A phenylalanine near the C-terminus of limonene-1,2-epoxide hydrolase from Nocardia seriolae marks one end of the site considered here, which extends over neighboring helices and along the edge of a β-sheet. The binder is an 84-residue minibinder. All structures and all effects on binding are computed, not measured.

Target sequence: MSTTPETRTVIENYIRAMLARFDTTAPITQEVHGVLADGDRAVAEWTTRATTAAGEEYVNDVVITFRVTGGRIAEAREHFDTAYAARLLFNAG

Starting binder sequence: MSDLLRALFLAEKLAEKLRRKEEKEGDPDKAIEEIIKIIKKKFPNLTEAQIKQIESALRVTFKYRRPDSKVKFSGDGAELVLEF

Co-folded model of the target and the binder:
Amino acid sequence: MSTTPETRTVIENYIRAMLARFDTTAPITQEVHGVLADGDRAVAEWTTRATTAAGEEYVNDVVITFRVTGGRIAEAREHFDTAYAARLLFNAG
Amino acid sequence: MSDLLRALFLAEKLAEKLRRKEEKEGDPDKAIEEIIKIIKKKFPNLTEAQIKQIESALRVTFKYRRPDSKVKFSGDGAELVLEF
Repeated sequence: MSTTPETRTVIENYIRAMLARFDTTAPITQEVHGVLADGDRAVAEWTTRATTAAGEEYVNDVVITFRVTGGRIAEAREHFDTAYAARLLFNAG
Repeated sequence: MSDLLRALFLAEKLAEKLRRKEEKEGDPDKAIEEIIKIIKKKFPNLTEAQIKQIESALRVTFKYRRPDSKVKFSGDGAELVLEF
């Protein structure tokens, strides 16, 4: 079972590594607001910003819950306004 | 721009599906190659730089996520339907 410090470290390292793969200035930015860990569970909160093909601003607040086992992420549940994301990114064409 | 973000959503779901297959074989590079092939077919206008970004994100995913990990996109009881 992952301890709180182990869980926090895994999630913080994951977020840092993922953010390093994207230019935070444009065209997609991720602003991390915080990471909380308790036992083998963690919660991260951030805002994703992008511009759609139609020139509309996409701004979505995301909360992800994690479970960490064996030093790695076993589960991730990404919570955000899925109707908004579907409308701007997938259905607006 | 929106193609990169859409491709990243698709890549995350494909990683979940194809990574489970690779657990027994132990070859994450093969899973990444398959995912990138699918992404290029679905989003033919992605640049090589954008493909590299997606590949790099997949390598982070494979490093930090277990092969049998699950991912869910949730909101207000509605499932996000990926339409490409």

In the starting model, that phenylalanine, target Phe90, lies against the binder's first helix and C-terminal loop. The binder's third helix rests on target Tyr14, Met18 and Phe22, and the following loop and strand make backbone hydrogen bonds along the target from Arg72 to Phe80. Each variant is compared with its parent, the best design up to that point, and all substitutions are in the binder.

Predicted binding improves after S69A and K72T. Binder Lys72 sits in the pairing strand, close to the like charge of target Arg77. Threonine, a good strand former, removes that charge and keeps the backbone hydrogen bonds to target Ala76 and Glu78. In the preceding loop, Ala69 touches target Ala74 as serine did, and binder Arg66 gains a hydrogen bond to target Thr69. Reduced repulsion is a plausible cause, although the substitutions are not separated. Both are carried forward.

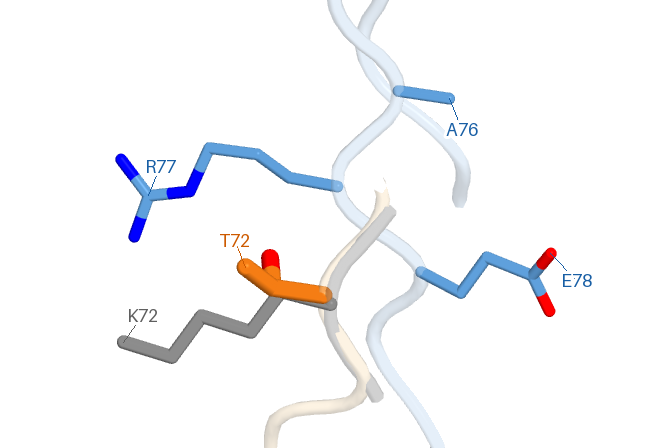
K72T beside target Ala76, Arg77 and Glu78, with the old side chain in gray, the new one in orange and target residues in blue. Throughout, dashed lines are the polar contacts of just the one model drawn; the text goes by what most predictions agree on, which may be fewer bonds.

With F9I and F62Q, the parent is expected to remain the better binder. Phe9, in the first helix, lies against target Phe80 and Phe90, whereas the shorter isoleucine reaches only Phe90. Gln62, in the third helix, preserves a backbone hydrogen bond to target Arg72. Lost aromatic packing may be responsible, and a new salt bridge between binder Arg65 and target Glu78 does not rescue the variant.

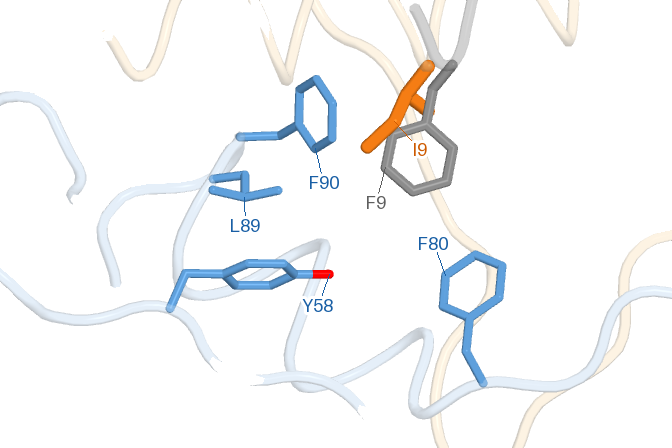
F9I with target Tyr58, Phe80, Leu89 and Phe90.

Together, P67L and A69E likely disfavor complex formation. Both lie in the loop before the binder's strand. Pro67 only grazes target Arg72, leucine makes no lasting contact, and Glu69 still touches target Ala74. Binder Arg66 loses its hydrogen bond to target Thr69. Removing the proline may loosen the loop, but the added charge could also contribute. Neither substitution is kept.

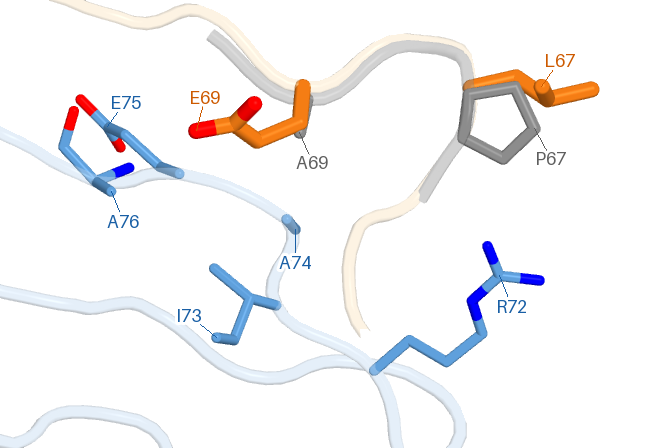
A69E and P67L with the target stretch from Arg72 to Ala76.

After M1Q and R66A, modelled binding remains comparable, and the parent is retained. The N-terminal methionine rests on target Pro27, which glutamine only brushes. Ala66 gives up the arginine's hydrogen bond to target Thr69 and its packing against Arg72, Ile73 and Ala74, but keeps the backbone pairing with Ile73. The main chain at this loop position therefore seems to matter more than the side chain.

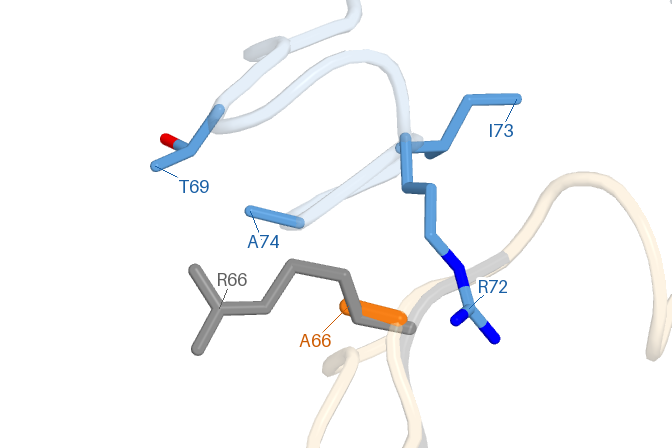
R66A with target Thr69, Arg72, Ile73 and Ala74.

Given R66Y and G77I, the variant is predicted to bind less well than the parent, which stays. The binder shifts on the target, and Tyr66 holds none of the arginine's contacts, including the backbone pairing with target Ile73 that alanine preserved. Binder position 77 has no steady contact as either glycine or isoleucine. A bulky ring at 66 or the loss of a flexible loop glycine could each explain the shift.

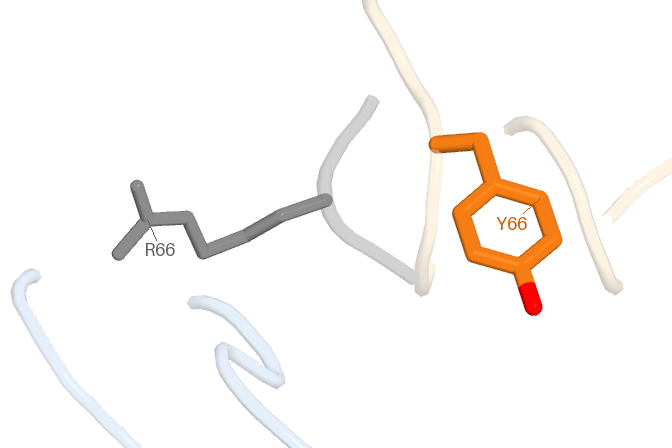
R66Y, with the parent binder overlaid on the variant's pose.

V81I likely leaves complex formation unaffected. This position in the binder's C-terminal loop makes no persistent contact with the target as either residue, so the extra methylene group has no evident partner. Valine is retained.

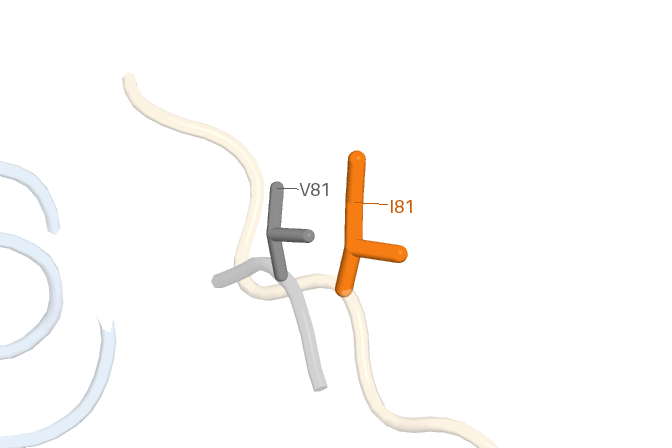
V81I, with no target residue near enough to be shown.

Predicted binding deteriorates sharply after R65G. Arg65, just past the binder's third helix, lies against target Ile73 and makes a backbone hydrogen bond to target Arg72. With glycine, the binder can no longer be placed reliably. Glycine removes the side chain and frees the backbone, which suggests that this position anchors the loop leading into the strand. The substitution is discarded.

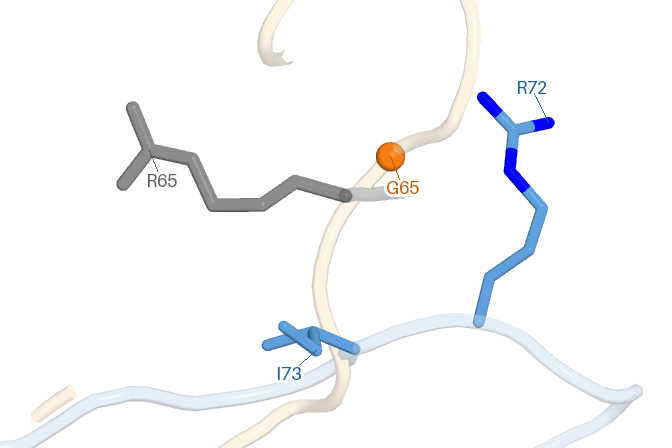
R65G beside target Arg72 and Ile73, with the variant overlaid on the parent's pose.

With R6P, the variant is expected to outperform the parent. Arg6 packs against target Leu89 and Phe90 and donates a hydrogen bond to the Leu89 backbone. Proline gives up that bond but retains both packing contacts. A compact, uncharged ring may suit this hydrophobic patch better, and proline is often tolerated near the start of a helix, as here. R6P is carried forward.

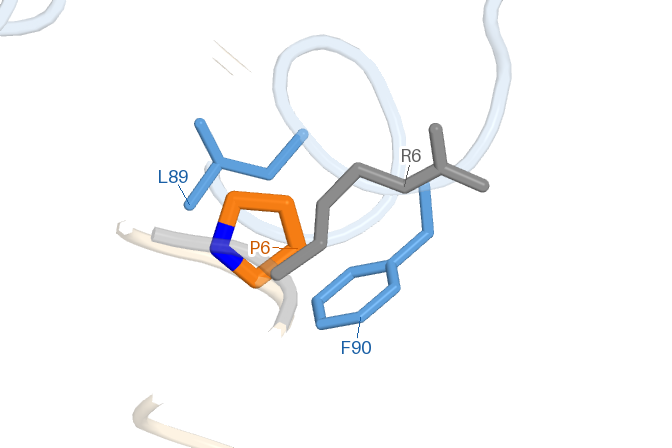
R6P against target Leu89 and Phe90.

The combination of L5I and R65P likely disfavors complex formation strongly. In the parent, Leu5 of the first helix fits among target Ile28, Tyr58 and Leu89, while Arg65 rests on target Ile73. The variant has no reliable placement, so its contacts cannot be interpreted. Proline may distort the loop at a position already sensitive to glycine, but a penalty from the β-branched Ile5 cannot be excluded. The parent stays.

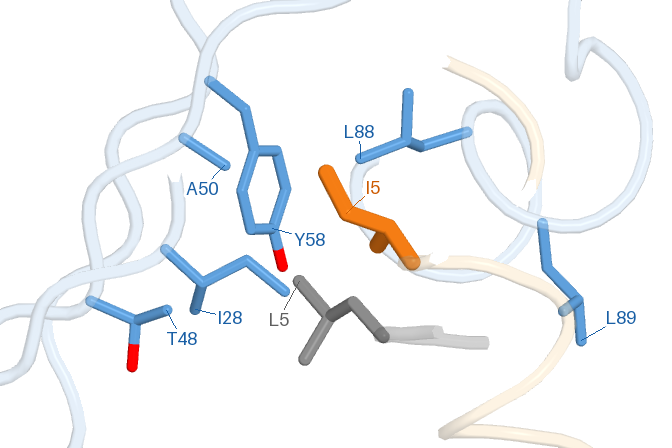
L5I with target Ile28, Thr48, Ala50, Tyr58, Leu88 and Leu89.

Computed binding is little changed by S74E, which is not adopted. Ser74, in the binder's strand, pairs with the backbone of target Glu78 and Phe80 and hydrogen bonds to His79. Glutamate forms a salt bridge with target Arg77, but the hydrogen bonds to Phe80 and His79 disappear. Binder Leu80 and Leu82 also lose packing against target Phe80 and Phe90, respectively. The gains and losses appear to cancel.

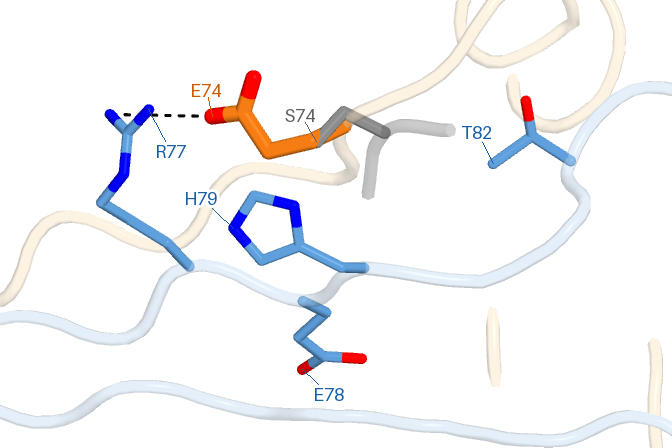
S74E with target Arg77, Glu78, His79 and Thr82.

If R65G and F73R are introduced, the parent is predicted to remain by far the better binder. Phe73, in the binder's strand, normally lies on target Glu78 and Phe80, and Arg65 on target Ile73, but the variant cannot be positioned with confidence. R65G alone has a similar effect, so the result says little about arginine at binder position 73.

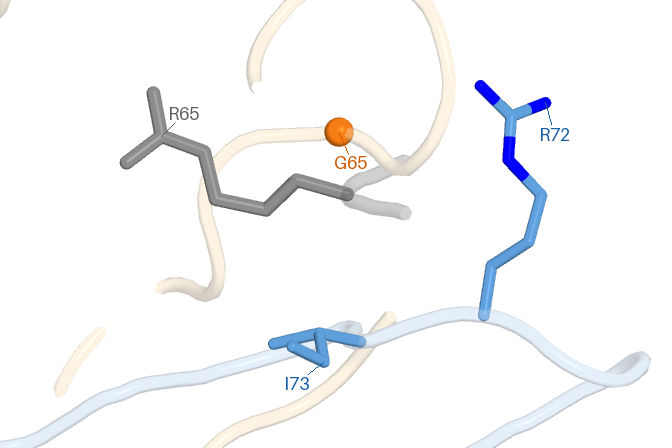
R65G in the double variant, overlaid on the parent's pose near target Arg72 and Ile73.

T72R likely disfavors complex formation. The backbone hydrogen bonds from this binder strand position to target Ala76 and Glu78 persist, but a positive charge again sits next to target Arg77. This single substitution supports the inference that repulsion also handicaps the original lysine. Thr72 is retained.

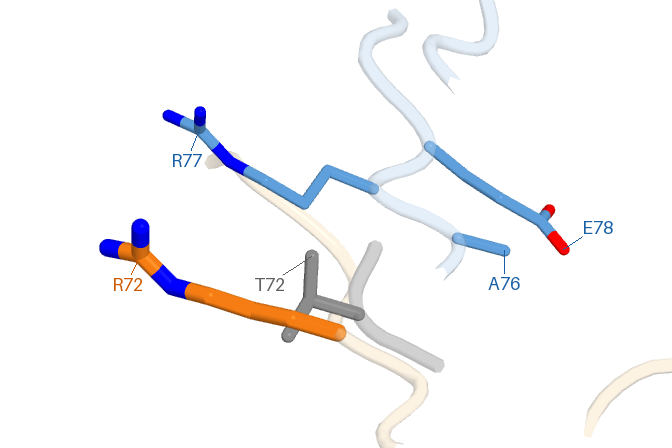
T72R with target Ala76, Arg77 and Glu78.

Modelled binding falls markedly after L5F, L8N and Q53N, and none is kept. Binder Phe5 contacts target Phe80 and Ala85 instead of the Ile28, Tyr58 and Leu89 that surround leucine. Asn8 abandons the leucine's packing on target Phe22 and merely skims Met18. Asn53, in the third helix, still hydrogen bonds to target Arg21. Disrupted hydrophobic packing along the first helix is the probable cause, although no one substitution can be blamed.

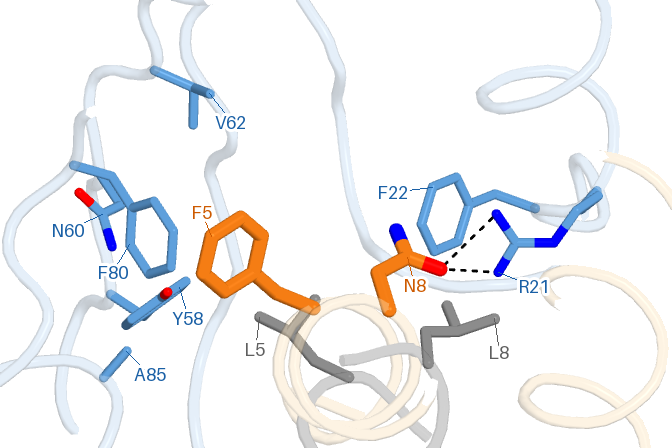
L5F and L8N with nearby target residues, including Phe22, Tyr58, Phe80 and Ala85.

With E12M, the parent is expected to remain the stronger binder and is retained. Glu12, in the first helix, lies near the like charge of target Glu78. Methionine removes this apparent conflict but finds no steady partner. Elsewhere, binder Leu80 trades contact with target Thr82 for Phe90, and Met1 gains contact with target Ala53. These contacts do not explain the decline.

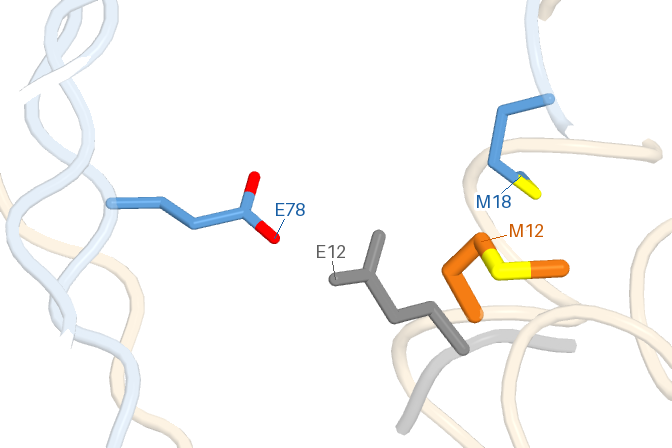
E12M with target Met18 and Glu78.

R65F with V71L likely favors complex formation. Binder Phe65 keeps the backbone hydrogen bond to target Arg72 and the packing on Ile73, and also reaches Tyr14 and Ala76. In the binder's strand, Leu71 packs against target Ala76 and Glu78, which valine hardly touches. Both side chains plausibly bury more nonpolar surface, though their contributions are not resolved. Alongside the glycine and proline variants, this suggests that position 65 needs a substantial side chain but no charge. Both substitutions are carried forward.

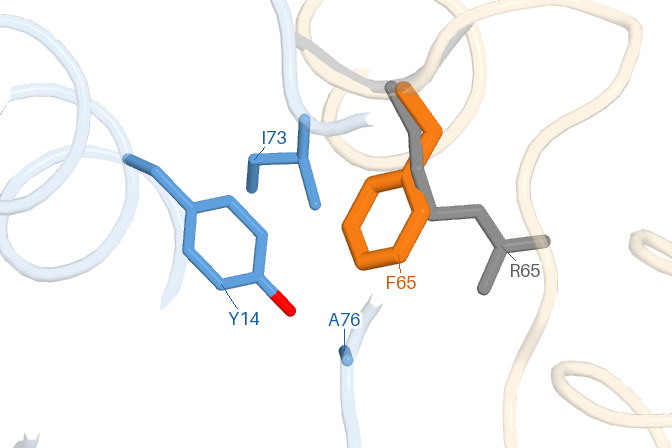
R65F against target Tyr14, Ile73 and Ala76.

Predicted binding improves after M1S, F9Y and A69G. Binder Tyr9 preserves the phenylalanine's packing with target Phe80, Leu89 and Phe90. Ser1, like the methionine, makes only glancing contact, and Gly69 loses most of the alanine's contact with target Ala74. Nearby, binder Ser2 gains packing on target Ala53 and Leu5 on target Thr48, while Leu71 leaves target Glu78. The first helix may be seated better, but the contacts do not single out a cause. All three enter the parent.

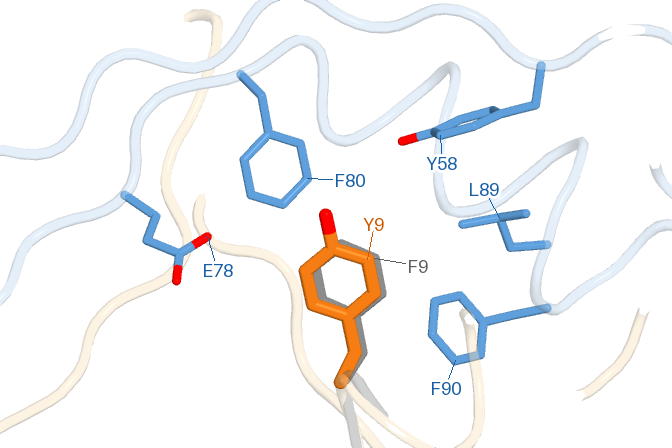
F9Y with target Tyr58, Glu78, Phe80, Leu89 and Phe90.

With S2A, the variant is expected to match the parent. Near the binder's N-terminus, alanine keeps the packing against target Thr52 and Ala53 but cannot make the serine's hydrogen bond to the Ala53 backbone. That peripheral bond appears to contribute little. Ser2 stays.

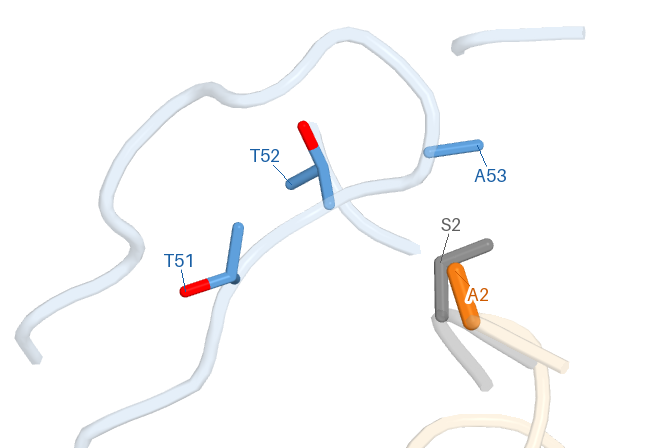
S2A with target Thr51, Thr52 and Ala53.

K63Y and A78V likely have no appreciable effect on complex formation. Position 63, in the binder's third helix, hydrogen bonds to target Arg72 through its backbone, which tyrosine does as readily as lysine. Val78, in the C-terminal loop, forms a backbone hydrogen bond to target Thr82, and binder Leu80 gains contact with Phe90. Neither new side chain packs on the target, which may explain the neutral result. The parent is retained.

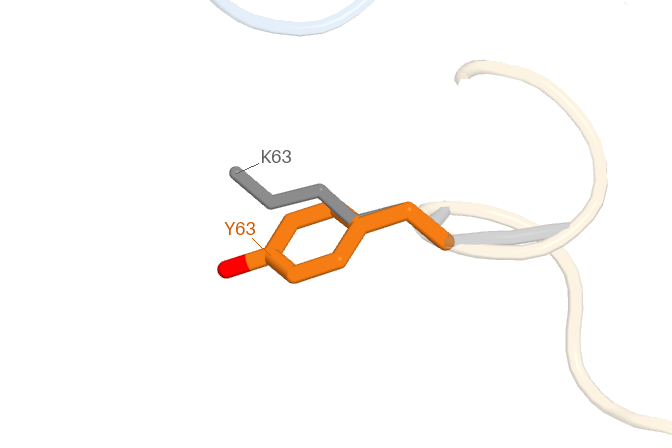
K63Y, with no target residue within drawing range.

The best design overall carries M1S, R6P, F9Y, R65F, S69G, V71L and K72T. It is predicted to bind far better than the starting design, and its interface is modelled with confidence.

Final binder sequence: SSDLLPALYLAEKLAEKLRRKEEKEGDPDKAIEEIIKIIKKKFPNLTEAQIKQIESALRVTFKYFRPDGKLTFSGDGAELVLEF

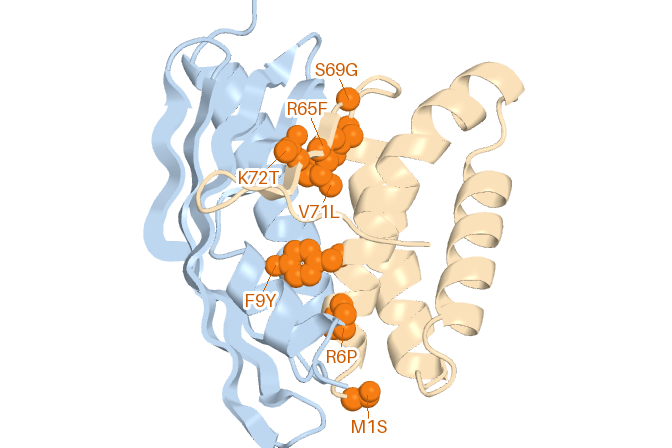
The final complex, with the target in pale blue, the binder in pale orange and side chains that differ from the start as orange spheres.

For this target, the predictions favor two hydrophobic anchors and a paired strand. The first anchor is the binder's first helix, with leucine at 5 against target Ile28, Tyr58 and Leu89, leucine at 8 against Phe22, proline at 6 against Leu89 and Phe90, and an aromatic ring at 9 spanning Phe80 and Phe90. The evidence for positions 5, 8 and 9 comes only from combined substitutions. The second anchor is a large side chain at binder position 65, preferably phenylalanine, against target Tyr14, Ile73 and Ala76, accompanied by Leu71 and flanked by Val60 and Tyr64 on target Tyr14. The favored strand keeps its backbone hydrogen bonds along target Ala74 to Phe80 and presents an uncharged residue such as threonine at binder position 72.

The predictions argue against glycine or proline at binder position 65, a positive charge facing target Arg77, methionine in place of Glu12 and, less certainly, changes that disturb the first helix's packing or the loop before the strand. The substitutions tried at binder positions 2, 63, 74, 78 and 81 make little modelled difference, and an added salt bridge or a removed like charge does not by itself ensure better predicted binding.